# Substitutions in a nanobody against a HesB/YadR/YfhF family protein

The target is a HesB/YadR/YfhF family protein from Sporolactobacillaceae.

Target sequence: MFTVTKRAARFYKKEMELENGEAIRLFVRYGGKAGKNGFSVGVERSGKLDRHCDQTIIDGITFFADPDDRWFLDTVTLDADENLEDVVLTYAND

Starting nanobody, numbered sequentially along the chain: EVQLVESGGGLVQPGGSLRLSCAASGRISGDYLNGWFRQAPGKGRELVASISSDGSYIYYPDSVEGRFTISRDNAKRMVYLQMNSLRAEDTAVYYCAALIIDDGRVRFTYWGQGTQVTVSS

In silico complex, binder last:
Amino acid sequence: MFTVTKRAARFYKKEMELENGEAIRLFVRYGGKAGKNGFSVGVERSGKLDRHCDQTIIDGITFFADPDDRWFLDTVTLDADENLEDVVLTYAND
Amino acid sequence: EVQLVESGGGLVQPGGSLRLSCAASGRISGDYLNGWFRQAPGKGRELVASISSDGSYIYYPDSVEGRFTISRDNAKRMVYLQMNSLRAEDTAVYYCAALIIDDGRVRFTYWGQGTQVTVSS
């Protein structure tokens, strides 16, 4: 399953003004210069969870994703810098 | 709705070659990629090759680069994977896929049923 650090959860709570119990969807982006081989991680606020989603709760925020995206998202660690100013992405197979 | 059907899997000795084929049942409109993925028992699906719909962009991970070649024949609605210098660790079920791109995201993936490739002495 994808990995989300506590710093990333704190970053998104601040950035998106989220409260505990709210949710963020992770998804696969394609076509930008950032990321790995044209693919990168997208993030969006969402309140709709599928029964069969991958999910984890970090610092009171639910992060969830479609299982069809595991081929990419399972290689991803979603983190943030110490100042909570930017997202930091790392990939297991880099 | 598009259906993808893989063929060409089988048993092969280390160092051998196989060619996989993927037939699509219909046209895919819009922006998309074709990909070959593999899944060994107890592991996740791994992308091993992708190709853009016009053939202009091709990607391989380091684990297969130089050994695997993806290609397409749009007139026949076929995507191929040539696998050379096969190793035991290439043993997996291989899936053909079409990744539908919309608004810069992978919106949906069509998966084939898979074809078994076994590399064994």

All structures and effects on binding here are computed, not measured, with each design judged by a model's score for its interface.

## 1. Y to T at position 59

Substituting Y to T at position 59, in the binder's CDR2, improves the modelled interface. The tyrosine lies against target N37 and hydrogen-bonds to it. Threonine keeps the contact without that bond, and the backbone of binder Y60 bonds to N37 instead. Elsewhere, binder L99 loses contact with target W71, and binder R105 comes near the similarly charged target R25. Removing the bulky ring may let this stretch of backbone settle against the target's loop. T59 is carried forward.

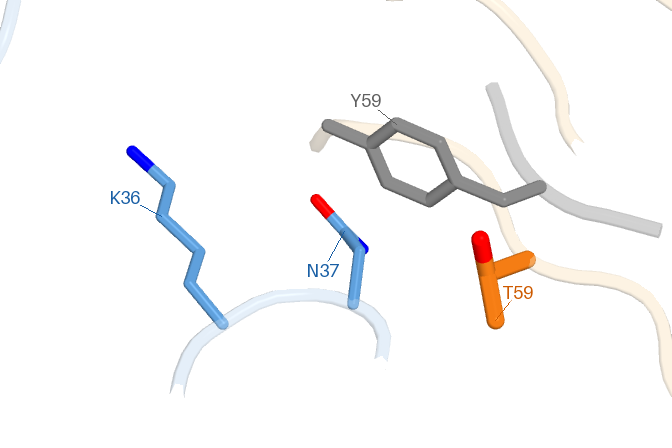
Y to T at position 59, with the old side chain in gray, the new one in orange, and target K36 and N37 in blue. Throughout, dashed lines are the polar contacts of just the one model drawn; the discussion ignores those that don't recur across predictions.

## 2. R to V at position 105

In CDR3, R to V at position 105 is predicted to be harmless, leaving the design about level with the best so far. The arginine touches target F27 and forms a salt bridge with target E44, but also sits near the positive target R25. Valine retains only the F27 contact. At target F39, binder V106 replaces L33 as a partner, while binder L99 returns to target W71. Losing an attraction and a repulsion together may roughly cancel out. R105 stays.

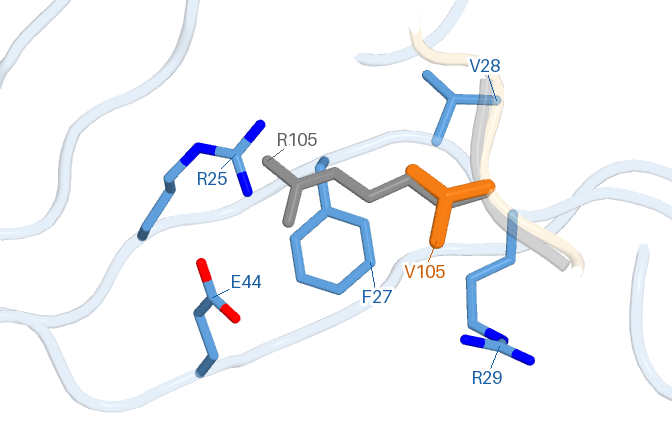
R to V at position 105, beside target R25, F27, V28, R29 and E44.

## 3. T to Y at position 109

With T to Y at position 109, in CDR3, the variant outperforms the best design so far in silico. Threonine only grazes target D68. Tyrosine rests against target D68 and W71 and hydrogen-bonds to D69 and W71, although binder W111 loses its own contact with W71. This helical patch mixes acidic and aromatic side chains, so it plausibly suits a residue with both a broad ring and a polar tip. Y109 is carried forward alongside T59.

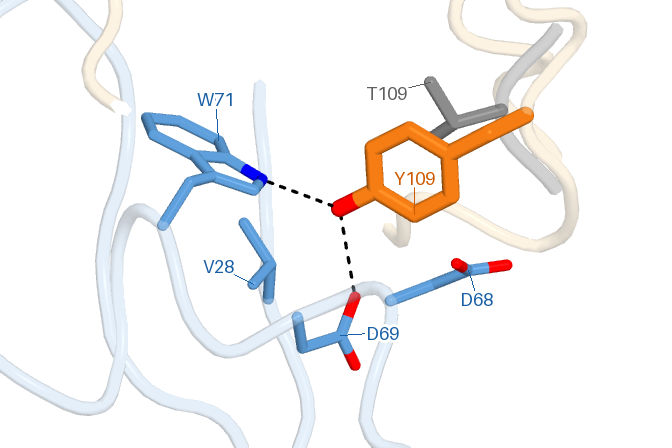
T to Y at position 109, with target V28, D68, D69 and W71.

## 4. T to S at position 59

The CDR2 substitution T to S at position 59 leaves the modelled interface about as good as before. Serine lacks threonine's methyl group, and its contact with target N37 becomes marginal. Farther away, binder W111 gains a hydrogen bond to target D68. Close packing by this side chain appears dispensable, unless the new bond masks a cost. T59 is retained.

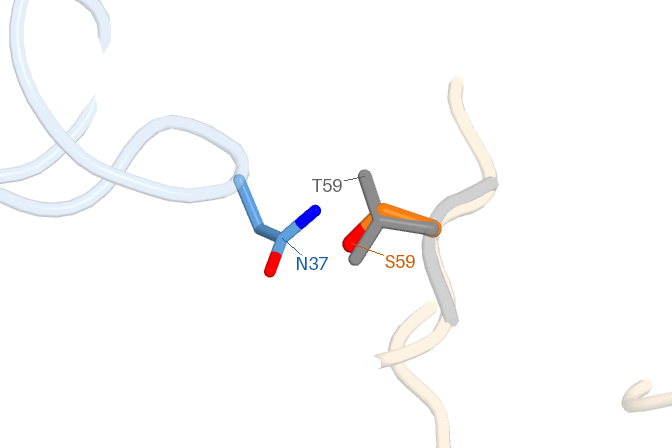
T to S at position 59, next to target N37.

## 5. Y to R at position 109

Changing Y to R at position 109 in CDR3 is predicted to be harmful. Arginine still touches target D68 and forms salt bridges with target D66 and D69, but it gives up the tyrosine's packing and hydrogen bond with target W71. New contacts from binder L47, L99 and V106, to target N37, W71 and F39 respectively, do not make up the difference. Matching the patch's negative charge seems to be worth less than the fit of the tyrosine. Y109 stays.

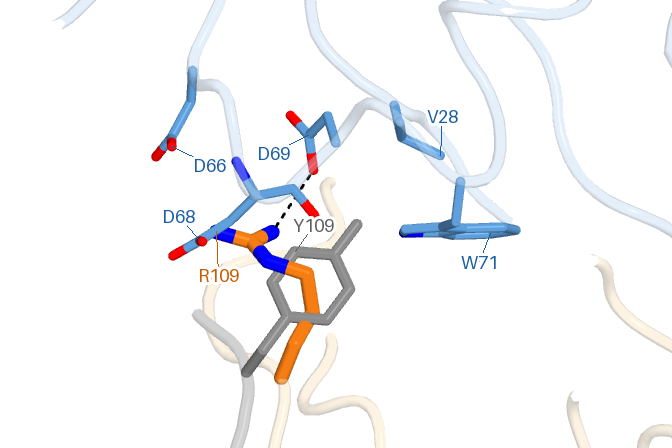
Y to R at position 109, among target V28, D66, D68, D69 and W71.

## 6. Y to I at position 109

The variant with Y to I at position 109 is inferior by the score to the best design so far. Isoleucine maintains contact with target W71 but loses target D68, and its hydrocarbon side chain cannot make the hydrogen bonds to D69 and W71. Binder V106 picks up a contact with target F39. Hydrophobic contact with W71 alone apparently cannot replace the reach and polar interactions of tyrosine, and the substitution is dropped.

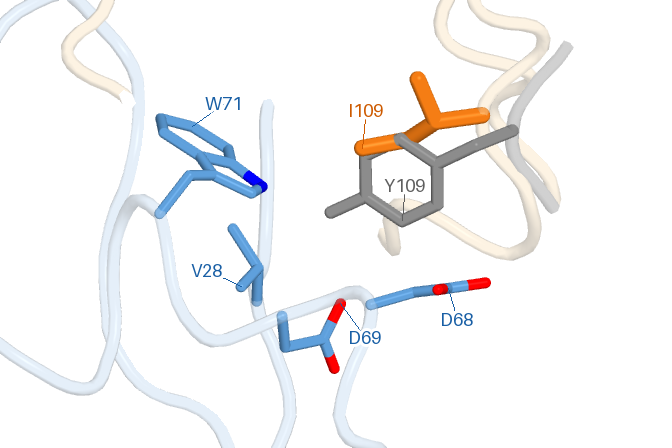
Y to I at position 109, with target V28, D68, D69 and W71.

## 7. R to K at position 105

R to K at position 105, in CDR3, is predicted to be tolerated, with no clear gain. Lysine preserves the contact with target F27 and the salt bridge to target E44, and its charge is no longer close to target R25. Hydrogen bonds also appear from the backbone of binder D103 to target R29 and from binder W111 to target D68. These changes look favorable, so the contacts do not explain the level outcome. The best design so far keeps R105.

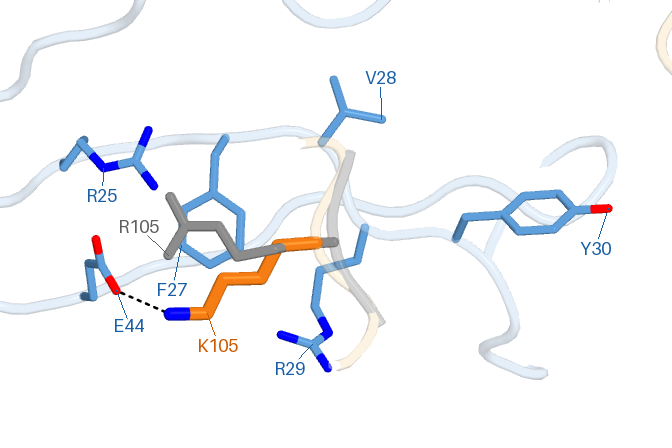
R to K at position 105, with target residues including R25, F27, R29 and E44.

## 8. V to G at position 106

The modelled interface deteriorates with V to G at position 106, in CDR3. Valine sits against V28, on a target strand, and the two residues share a backbone hydrogen bond. Glycine makes no lasting contact, and the binder shifts on the target. Binder G104 loses its backbone bond to target Y30, and binder R105 leaves target F27.

In the new pose, binder S50 meets target F39, binder T59 bonds to the backbone of target N37, and binder R107 pairs with target D69, without recovering the loss. Valine favors an extended backbone whereas glycine is very flexible, so V106 probably helps hold CDR3 in register with the target strand. It is retained.

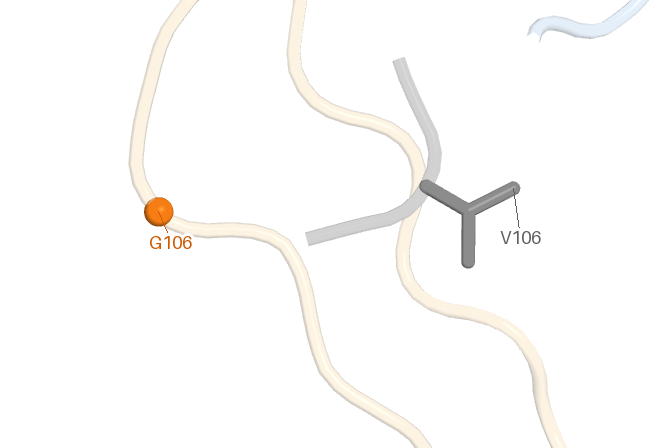
V to G at position 106, with the old binder laid onto the new pose.

## 9. G to N at position 104

G to N at position 104, in CDR3, performs about the same in silico as the best design so far. Both residues make the same backbone-to-backbone hydrogen bond with target Y30, and the added amide finds no new partner. Asparagine can adopt some of the turn conformations typical of glycine, which may be why it fits. G104 stays.

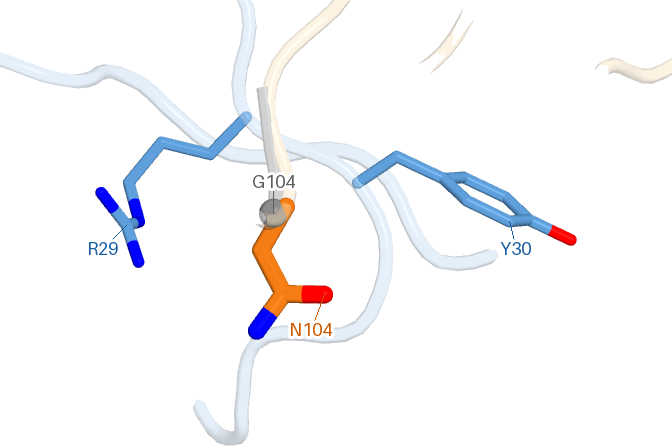
G to N at position 104, beside target R29 and Y30.

## 10. T to M at position 59

In CDR2, T to M at position 59 is predicted to be harmless but no better. Methionine lies against target N37 as threonine does, and binder W111 gains a hydrogen bond to target D68. Threonine, serine and methionine perform alike despite their differences in length and polarity. This suggests that the gain in trial 1 comes more from removing tyrosine than from anything particular to threonine. T59 is kept.

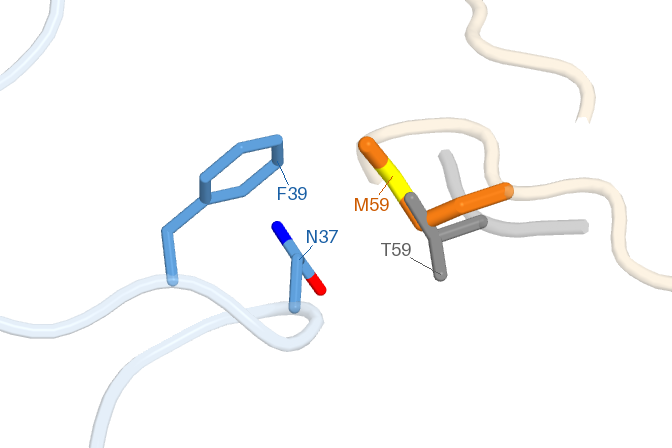
T to M at position 59, with target N37 and F39.

## 11. R to L at position 105

The CDR3 substitution R to L at position 105 is predicted to be advantageous. It removes both the salt bridge to target E44 and the like-charge approach to target R25. Leucine keeps the contact with target F27 and also nestles against R29, G42 and E44 on the target's strands.

CDR2 engages further as well: binder S50 meets target F39, binder Y57 meets target G38, and binder T59 bonds to the backbone of target N37. Binder L99 loses contact with F39. Since valine also removes the charge yet brings no gain, leucine's longer nonpolar shape is the likelier cause. L105 joins T59 and Y109 in the best design so far.

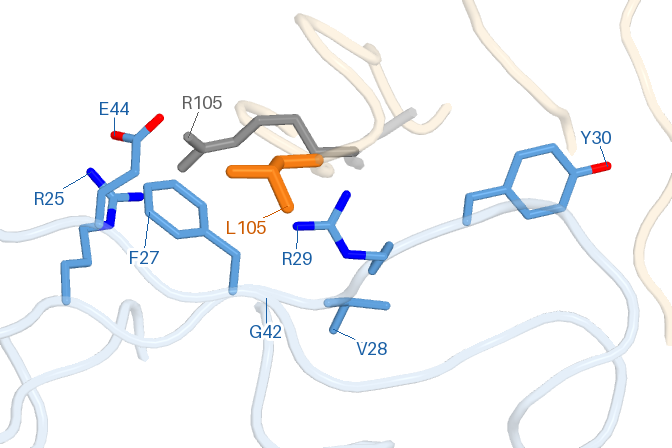
R to L at position 105, with target residues including R25, F27, R29, G42 and E44.

## 12. R to Q at position 107

R to Q at position 107, in CDR3, is predicted to be severely damaging. The arginine lies against target F27 and forms a salt bridge with target E44, whereas the shorter, neutral glutamine holds no stable contact. Binder L33 and S50 also lose target F39, and binder Y57 loses target G38, although binder L99 regains F39. With position 105 now uncharged, R107 may be especially valuable as the partner for E44. It stays.

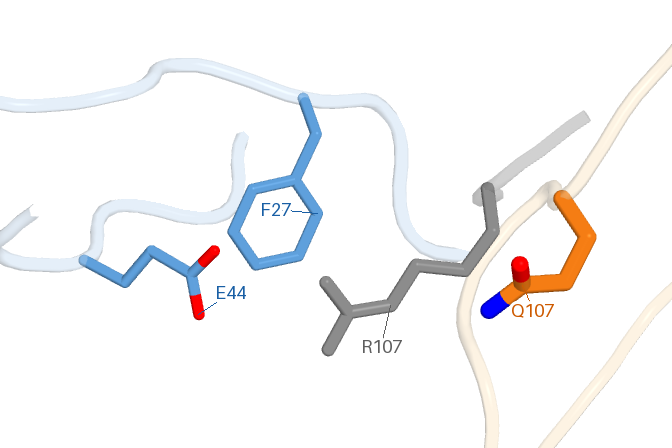
R to Q at position 107, beside target F27 and E44.

## 13. D to E at position 103

With D to E at position 103, in CDR3, the design is on a par by the score with the best so far. Aspartate places a negative charge near the acidic target E44, and glutamate does the same, with no contact gained or lost. Because the charge is conserved, this trial does not show whether relieving the possible repulsion would help. D103 is retained.

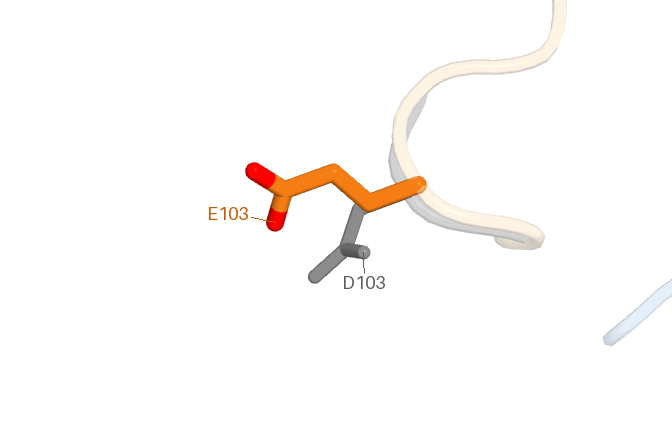
D to E at position 103, with no target residue near enough to be drawn.

## 14. Y to S at position 109

The variant carrying Y to S at position 109 underperforms in silico by a wide margin. In the best design so far, this CDR3 tyrosine contacts target D68, D69 and W71 and hydrogen-bonds to the last two. Serine only brushes D68. Binder L47 trades target W71 for N37, binder S50 and Y57 lose target F39 and G38 respectively, and binder L99 gains F39 and W71. A hydroxyl seems of little use here without the ring that carries it to the target and supplies a packing surface. Y109 stays.

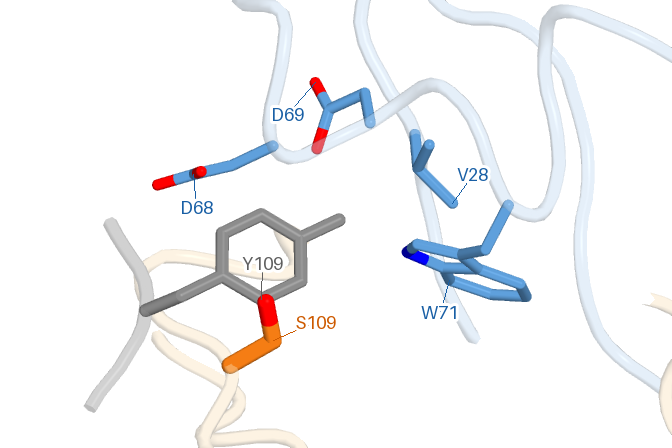
Y to S at position 109, with target V28, D68, D69 and W71.

## 15. V to I at position 106

V to I at position 106, in CDR3, is predicted to be tolerated, with essentially no change. Isoleucine preserves the backbone hydrogen bond and the packing with target V28, and also reaches target Y30 and F39. Binder Y57 meanwhile loses target G38. Both side chains are beta-branched, consistent with the idea that this position supports a strand-like backbone. The extra contacts bring no net benefit, and V106 is kept.

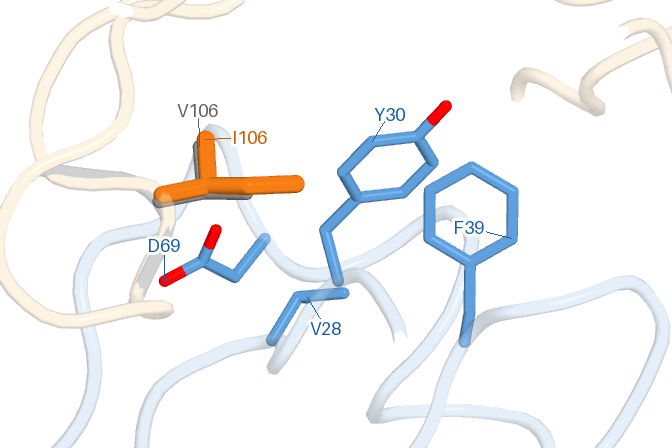
V to I at position 106, among target V28, Y30, F39 and D69.

## 16. R to Y at position 107

The modelled interface deteriorates sharply with R to Y at position 107, in CDR3. Tyrosine cannot form the salt bridge to target E44, and despite its ring it keeps no persistent contact with F27 or any other target residue. The CDR2 contacts gained in trial 11 disappear too, while binder L99 returns to target F39. Together with the glutamine result, this points to a need for a long, positively charged side chain. R107 remains.

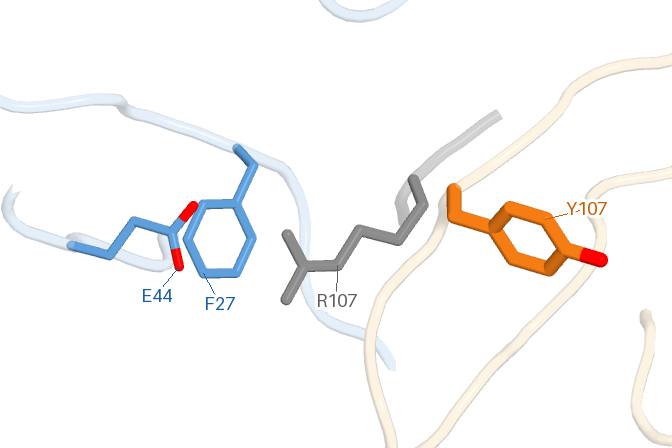
R to Y at position 107, next to target F27 and E44.

## 17. L to S at position 99

Near the start of CDR3, L to S at position 99 is predicted to be very harmful. Leucine makes only a glancing contact with target W71, and serine has no consistent contact, so the direct loss hardly explains the size of the effect. Elsewhere, binder L105 loses target R29 and G42, and binder S50 loses target F39. Binder V106 gains target Y30 and F39, and binder R107 gains target D66. Leucine may support the shape of CDR3 from within, so that a small polar replacement disturbs other contacts along the loop. L99 is retained.

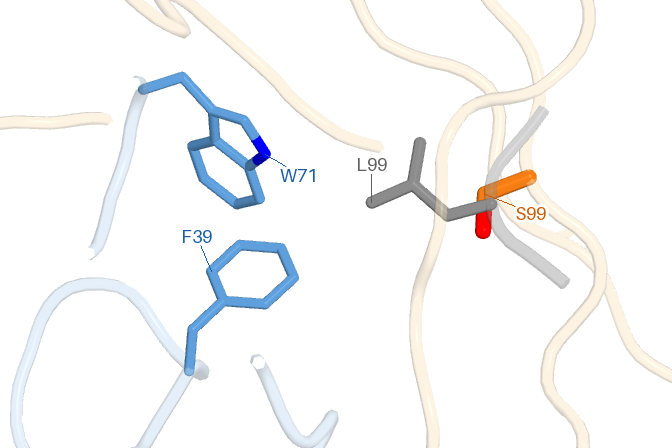
L to S at position 99, with target F39 and W71.

## The final design

The best design overall comes from trial 11 and combines Y to T at position 59, R to L at position 105 and T to Y at position 109. It is far superior by the score to the starting nanobody, and its interface is predicted with confidence.

Final sequence: EVQLVESGGGLVQPGGSLRLSCAASGRISGDYLNGWFRQAPGKGRELVASISSDGSYITYPDSVEGRFTISRDNAKRMVYLQMNSLRAEDTAVYYCAALIIDDGLVRFYYWGQGTQVTVSS

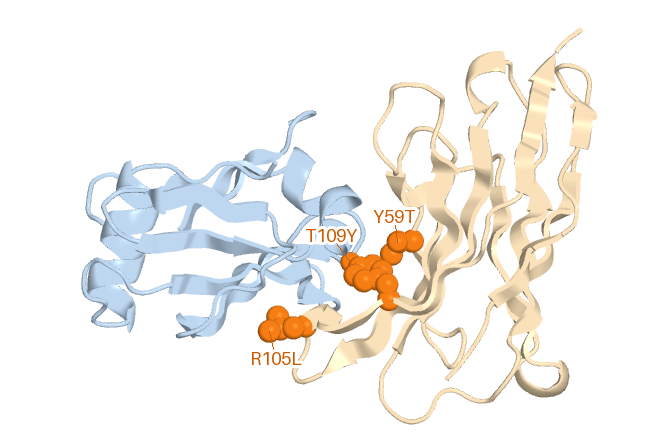
The whole final complex, with the target in pale blue, the binder in pale orange and the side chains that differ from the start as orange spheres.

## What this target wants from a binder

The predictions favor a CDR3 that runs along the target's strand, with binder G104 and V106 making backbone hydrogen bonds to target Y30 and V28. Position 106 suits a beta-branched hydrophobic residue, valine or isoleucine, while position 104 accepts glycine or asparagine. At binder position 105, leucine does best of the residues tried, covering target F27, R29, G42 and E44. The favored place for positive charge is binder position 107, where arginine lies on F27 and pairs with E44.

At the target's helical patch of D68, D69 and W71, the predictions favor tyrosine at binder position 109, which offers packing and hydrogen bonding together. Binder framework residues F37, L47 and W111 also meet this patch, and binder L33, S50, Y57 and I101 cover the area around target Y30 and F39, though none of these is tested by substitution. Facing target N37, binder position 59 is permissive, with threonine, serine and methionine performing alike.

The predictions argue against tyrosine at binder position 59, glycine at 106, and arginine or isoleucine at 109. The largest predicted losses come from serine at 109, glutamine or tyrosine at 107, and serine at 99, where leucine appears worth keeping even though it scarcely meets the target.